A phenylalanine on a short helix, beside a sheet bearing valine and isoleucine side chains, marks this site on the target, a DUF424 domain-containing protein from Thermoprotei.

Target sequence: MIHLTEDLVYVKVHKTEEDESGFGSVVAVCDKDLLGRTFRENEVILTINAEFFEGFLTTLDEALEYIRRAAIAVLVGEKAVSKAVSEGLVHPEAVLTVEGIPHAQIVKV

Starting binder, a 77-residue minibinder: MKTMKELLQELVEIAERKGLKVPRAGKVSKIDDLEELLELFLEIAEAVQRQGAAGDTEIALAPLRVRRAYLREKANQ

Predicted structure:
Amino acid sequence: MIHLTEDLVYVKVHKTEEDESGFGSVVAVCDKDLLGRTFRENEVILTINAEFFEGFLTTLDEALEYIRRAAIAVLVGEKAVSKAVSEGLVHPEAVLTVEGIPHAQIVKV
Amino acid sequence: MKTMKELLQELVEIAERKGLKVPRAGKVSKIDDLEELLELFLEIAEAVQRQGAAGDTEIALAPLRVRRAYLREKANQ
């Protein structure tokens, strides 16, 4: 019962040269259909910039493994955010919306 | 090697250069307690995200350096 296109998300892993062990990354995850779009509500502009979000295309389950391992995760879209909330990775009160599009940031300390 | 305070000041400067409002920015230089500085860092990171900066790579990566400095300094206490 897998729908090939409905649960796909982009995952992009960003690392810096300052990572002492090669651990630590920022992972950007967005729902497939949101890439490159811009949403605007009041003074807030949310742009799903391909440079930041367009990595590899994969399932929500695989994306979760990247999110769990990342030092910081940036999530945009109903599918990505809802899955992270249901898995206990994002508190529902930390989810923000722009034009009904949810987004969240996870900072693991 | 830069301190957590110095890196948080850099995050503030990047955010302000991009036109974002940073809460309690003037307090960064005045906080000496590491855990108090962590609380301010998290507040700033949340405020930056709330202003729609999620897709800006420079804004998204700067907190990583602050986080690493926190963990390094915490380990040295």

That phenylalanine is the target's Phe52, and the binder approaches the site with its third and fourth helices. All structures and outcomes here are computed, and none has been tested in the laboratory. Each mutant alters the binder and is compared with the baseline, the best design so far.

Problem: How does L61P+R67M, in the fourth helix, compare with the start?

Solution: Predicted binding is reduced, and the binder docks differently. Its Leu61 lies against the target's His14 and Val26, whereas proline, a poor helix former, finds no lasting partner. Methionine reaches the target's Ile72 but loses the arginine's hydrogen bond to the target's Lys108 backbone. Either mutation could be responsible, and neither is kept.

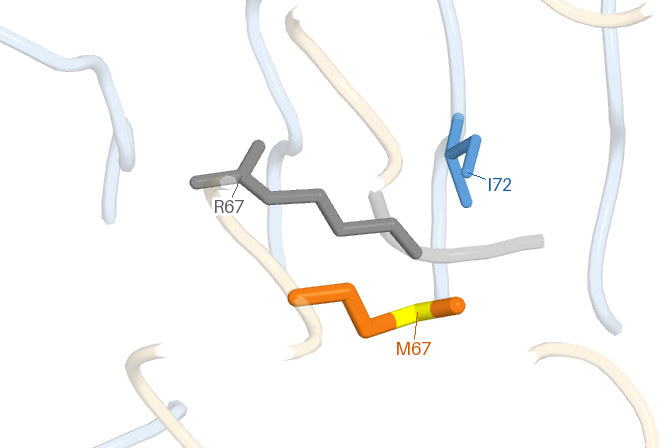
R67M near the target's Ile72, with the old binder laid onto the new pose (old side chain gray, new orange, target residues blue). Dashes in these pictures mark polar contacts in a single prediction; the discussion ignores those that don't recur across predictions.

Problem: What happens with Q49A, in the third helix?

Solution: Predicted binding is improved, and this mutant becomes the baseline. Glutamine contacts the target's Leu96, Ala104 and Gln105 and hydrogen-bonds to its His103; alanine rests on its Val74 instead. The binder's Glu46 now bonds to His103 and, through its own backbone, to Gln105. Some nonpolar contacts disappear, so the benefit may come from how the helix resettles.

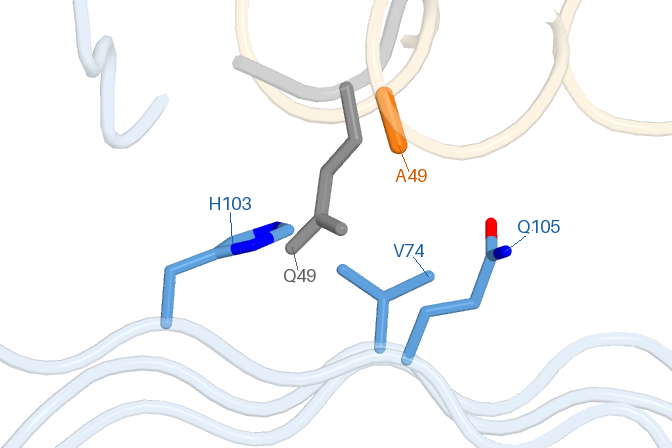
Q49A with the target's Val74, His103 and Gln105, the old binder laid onto the new pose.

Problem: What about A49P+L71K, in the third and fourth helices?

Solution: The pair is predicted to be very harmful and is dropped. Proline gives up the target's Val74, the binder moves, and its Glu46 loses its hydrogen bonds. Lysine still touches the target's Val109, as leucine did. Helix distortion by proline is a plausible cause, though it is not tested alone.

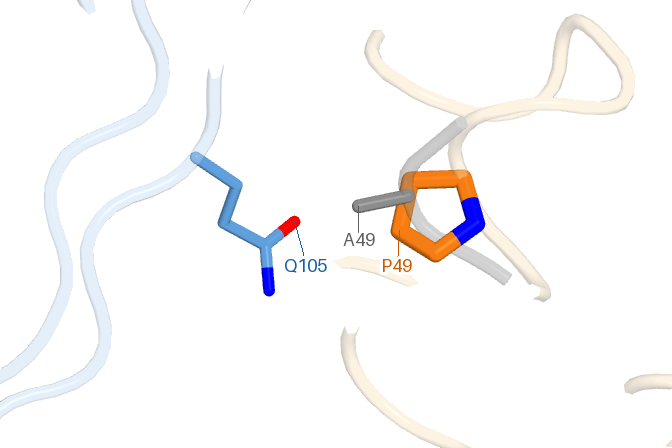
A49P beside the target's Gln105, the old binder laid onto the new pose.

Problem: Does E46Q, removing a charge from the third helix, matter?

Solution: This mutant scores far below the baseline. Glutamine bonds to the target's Gln105 backbone but abandons its His103 and Leu96. As the binder slides, its Ala49 and Arg50 also lose nonpolar contacts. This particular arrangement may depend on glutamate pairing with histidine, and Glu46 stays.

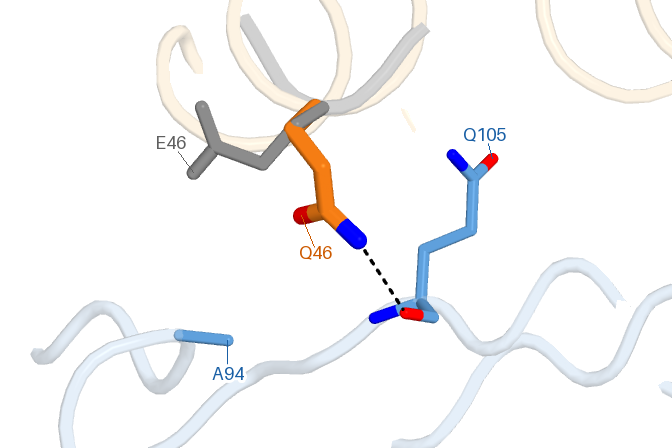
E46Q with the target's Ala94 and Gln105, the old binder laid onto the new pose.

Problem: How does A49L+R67D fare, with a larger side chain and a reversed charge?

Solution: Predicted binding is sharply reduced, and the pair is discarded. The binder cannot be placed reliably, so its new contacts are unknown. Aspartate is shorter than arginine and cannot donate its hydrogen bond to the target's Lys108 backbone, although the leucine could also contribute.

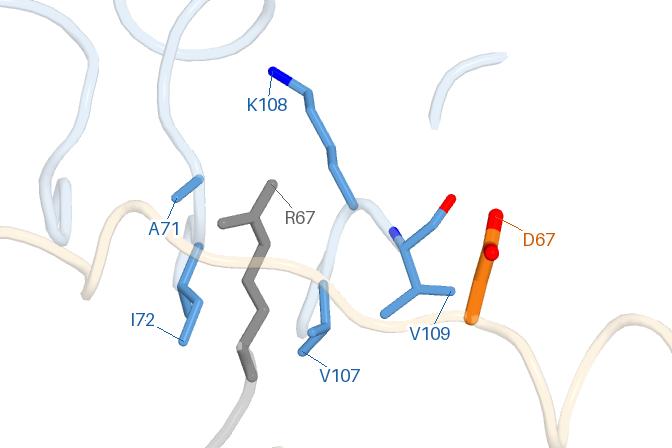
R67D near the target's Ala71 and Lys108, the mutant laid onto the earlier design's pose.

Problem: What follows from A25P+P63I, adding proline to the second helix and removing it from the fourth?

Solution: Predicted binding is greatly improved, making this the new baseline. The binder's Pro63 only grazes the target's Ile72, while isoleucine nestles against it and may also steady the helix. Position 25 has no lasting target contact in either form. The binder resettles, with its Phe41 on the target's Val107 and its Ala54 on the target's Val74, while its Glu46 leaves the target's His103. The contacts point toward P63I, but neither mutation is isolated.

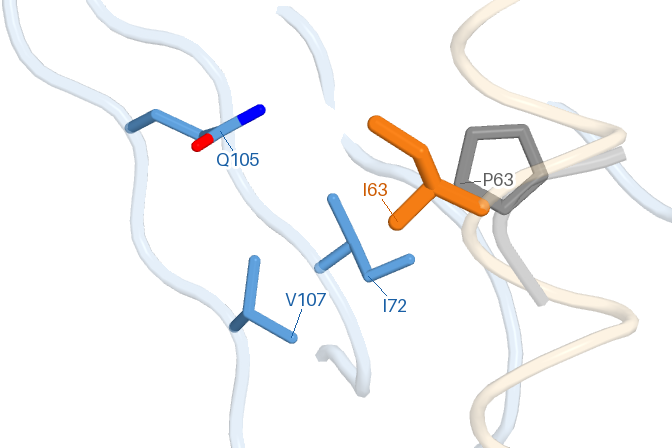
P63I among the target's Ile72, Gln105 and Val107.

Problem: What does A49L do alone on this baseline?

Solution: It is predicted to be harmless but no better, so alanine stays. Alanine touches the target's Gln105; leucine also reaches its Leu96, His103 and Ala104, while the binder's Ala54 loses Gln105. There is evidently room here, yet the extra contact brings no advantage.

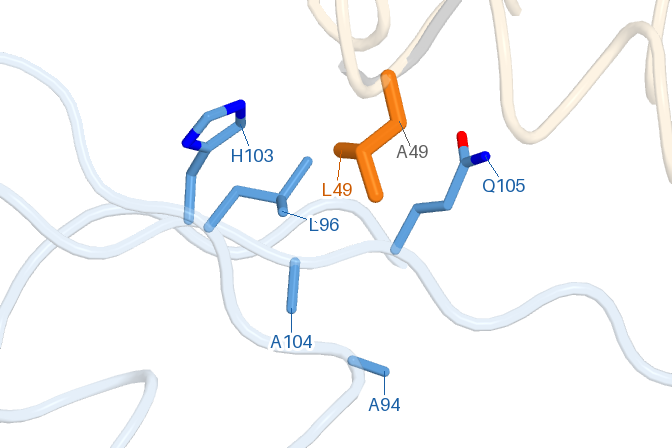
A49L with the target's Leu96, His103, Ala104 and Gln105.

Problem: And L42V+E46Q, both in the third helix?

Solution: Predicted binding is essentially unchanged, and the baseline stands. The binder's Leu42 only skims the target's Val107 and Val109, so valine has little to lose. Either residue at 46 merely brushes the target's Gln105. E46Q is probably tolerated now because this baseline no longer uses the glutamate's bond to His103.

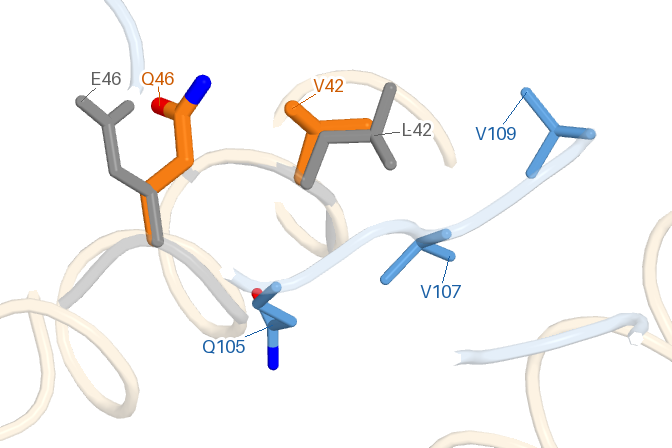
L42V+E46Q near the target's Gln105, Val107 and Val109.

Problem: What is the effect of R67M by itself?

Solution: It is predicted to be very harmful, and no dependable docking emerges. The binder's Arg67 lies against the target's Ala71 and hydrogen-bonds to its Lys108 backbone. Methionine is also long and flexible but lacks the charged, hydrogen-donating tip, which suggests that the tip matters. Arginine stays.

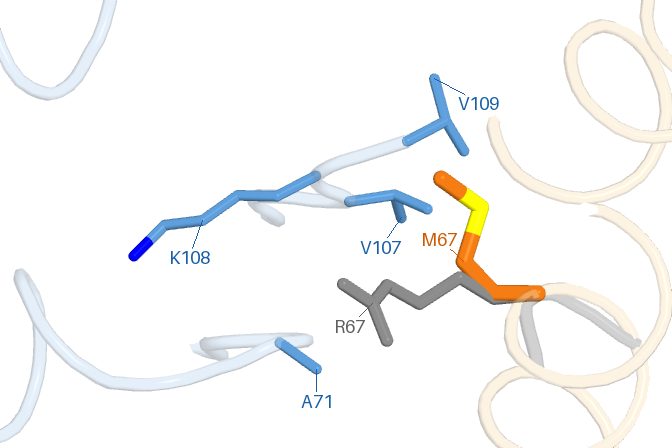
R67M near the target's Ala71 and Lys108, the mutant laid onto the earlier design's pose.

Problem: How does R50F+A54H perform, placing rings in the third helix and the following loop?

Solution: It scores below the baseline and is set aside. Phenylalanine keeps the arginine's contact with the target's Leu96. Histidine keeps the alanine's contacts with the target's Val74 and Gln105 and adds a hydrogen bond to its His103. These contacts do not explain the decline.

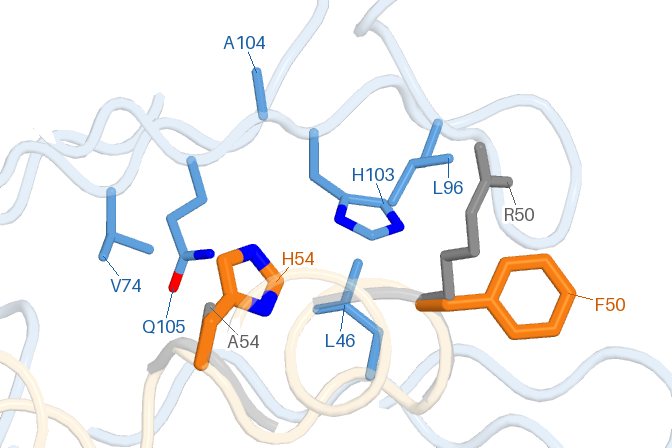
R50F+A54H with the target's Val74, Leu96, His103 and Gln105.

Problem: What about A54N+D56L, both in that loop?

Solution: Predicted binding is heavily reduced, with no trustworthy placement, so the baseline holds. The binder's Ala54 sits against the target's Val74 and Gln105, while its Asp56 just grazes the target's Phe52. Asparagine may fit poorly beside valine, or leucine may upset the loop; the two cannot be separated.

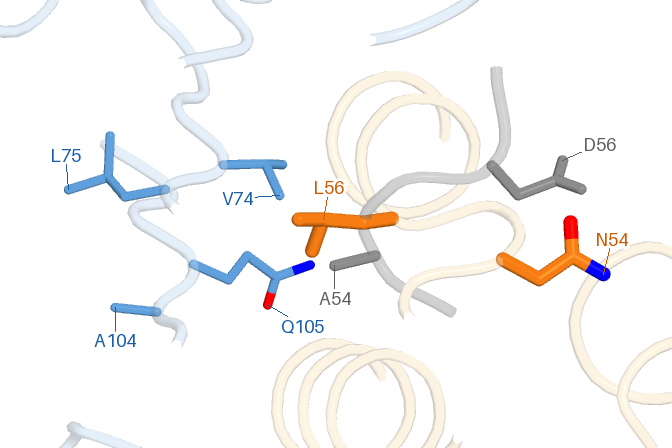
A54N+D56L near the target's Val74 and Gln105, the mutant laid onto the earlier design's pose.

Problem: How do the branched side chains of A49V+R67I fare?

Solution: The mutant scores far below the baseline and is not kept. Its position on the target is uncertain. Isoleucine cannot make the arginine's bond to the target's Lys108 backbone, in line with R67M, though valine at 49 may share the blame.

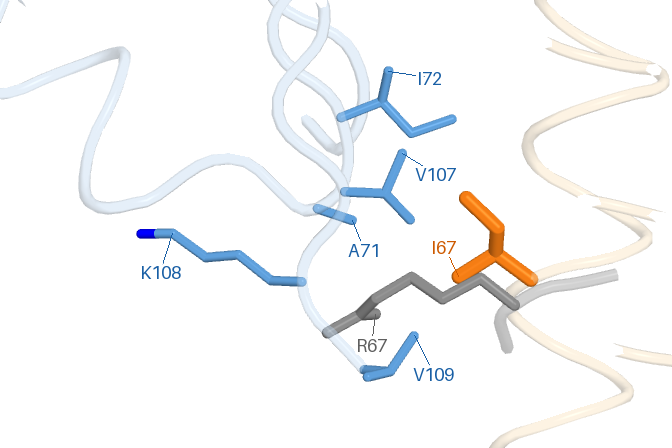
R67I near the target's Ala71, Ile72 and Lys108.

Problem: What does R68K do in the fourth helix?

Solution: The swap is predicted to be harmless, without displacing the baseline. Arginine hydrogen-bonds to the target's Thr16 and Gly24 backbone and forms a salt bridge with its Glu18. Lysine keeps Thr16 and pairs with the target's Asp19 instead, so this acidic loop seems to accept either positive side chain.

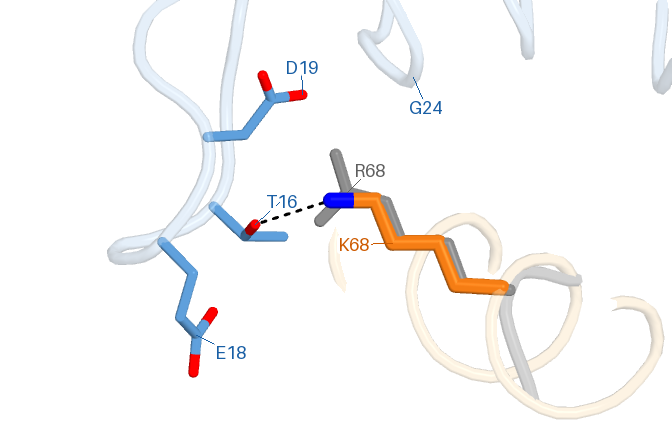
R68K with the target's Thr16, Glu18, Asp19 and Gly24.

Problem: And R68V at the same position?

Solution: Predicted binding is strongly reduced, and arginine is retained. Short, nonpolar valine loses the hydrogen bonds and salt bridge, scarcely reaching the target's Glu18. The binder's Arg65 picks up Glu18, apparently without compensating, and its Gly55 loses a backbone bond to the target's Asn49.

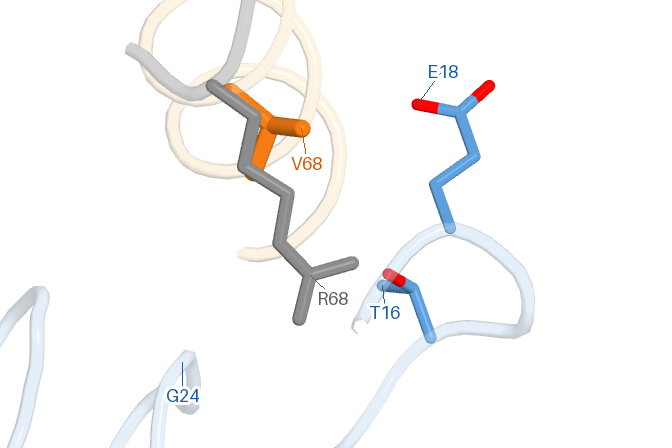
R68V with the target's Thr16, Glu18 and Gly24.

Problem: Does Y70F, removing a hydroxyl from the fourth helix, make a difference?

Solution: Predicted binding is about the same, and tyrosine stays. Both rings lean on the target's Val109, suggesting that the hydroxyl adds little.

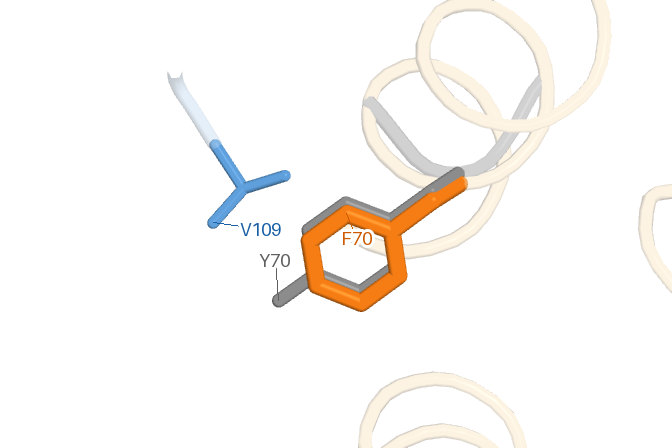
Y70F beside the target's Val109.

Problem: What comes of D56N, neutralizing a loop residue?

Solution: It scores level with the baseline and is not adopted. Aspartate and asparagine both just skim the target's Phe52, so the charge appears dispensable.

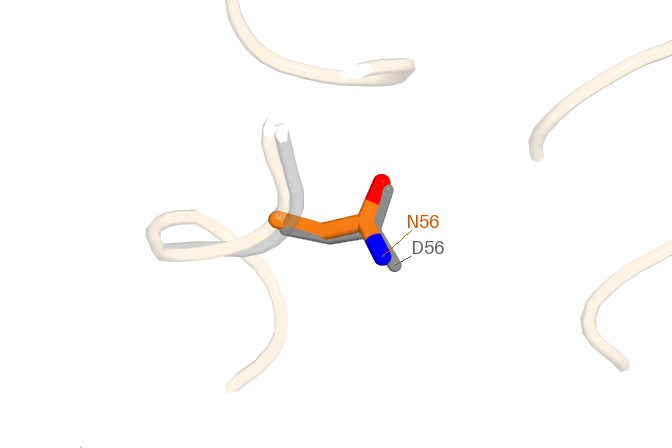
D56N, with no target residue close enough to be drawn.

Problem: How does I63M, an unbranched replacement in the fourth helix, compare?

Solution: Predicted binding is effectively unchanged, so isoleucine remains. Methionine covers the target's Ile72 too, and small gains elsewhere bring no advantage. A sizeable nonpolar side chain seems to matter more than its exact shape.

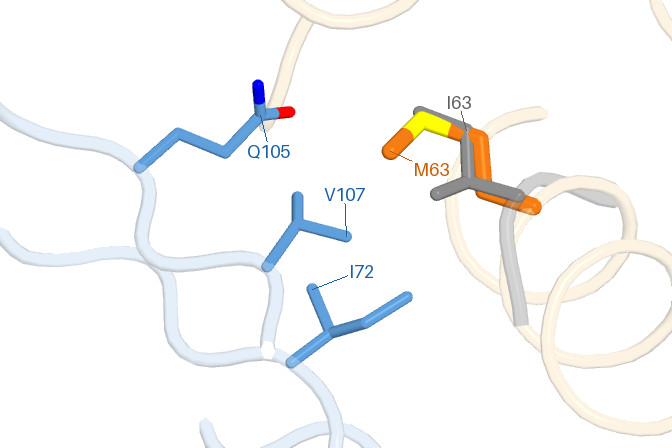
I63M among the target's Ile72, Gln105 and Val107.

The best design overall carries A25P+Q49A+P63I. It scores far above the start, with a confidently predicted interface.

Final binder: MKTMKELLQELVEIAERKGLKVPRPGKVSKIDDLEELLELFLEIAEAVARQGAAGDTEIALAILRVRRAYLREKANQ

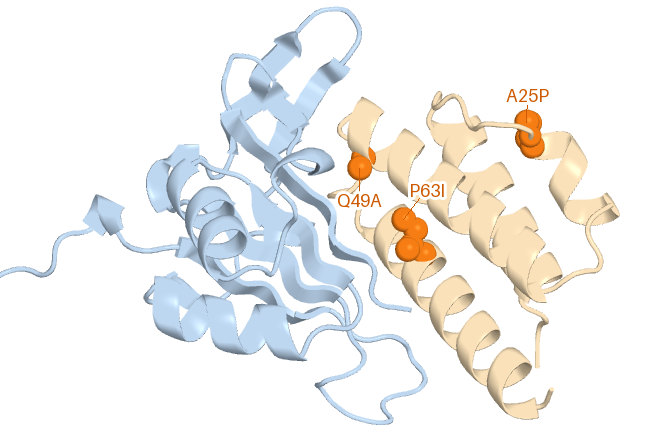
The final complex, target pale blue and binder pale orange, with side chains that differ from the start as orange spheres.

The predictions favor a binder with a nonpolar face and positively charged anchors beside it. Its Ala60, Ile63 and Leu64 cover the target's Val26, Phe52 and Ile72, with methionine equally acceptable at 63. Its Leu38, Phe41 and Tyr70 cover the target's Val107 and Val109, and either tested ring serves at 70. Arginine is favored at binder position 67, bonding to the target's Lys108 backbone, and arginine or lysine at 68, facing the target's acidic loop.

Alanine suffices at binder positions 49 and 54, near the target's Gln105, though 49 also accepts leucine. The predictions argue against nonpolar replacements at 67 or 68 and, less firmly because they are tested only in pairs, against proline at 49 or 61 and larger polar residues at 54. They favor glutamate at 46 only while it engages the target's His103, and they do not reward added contacts for their own sake.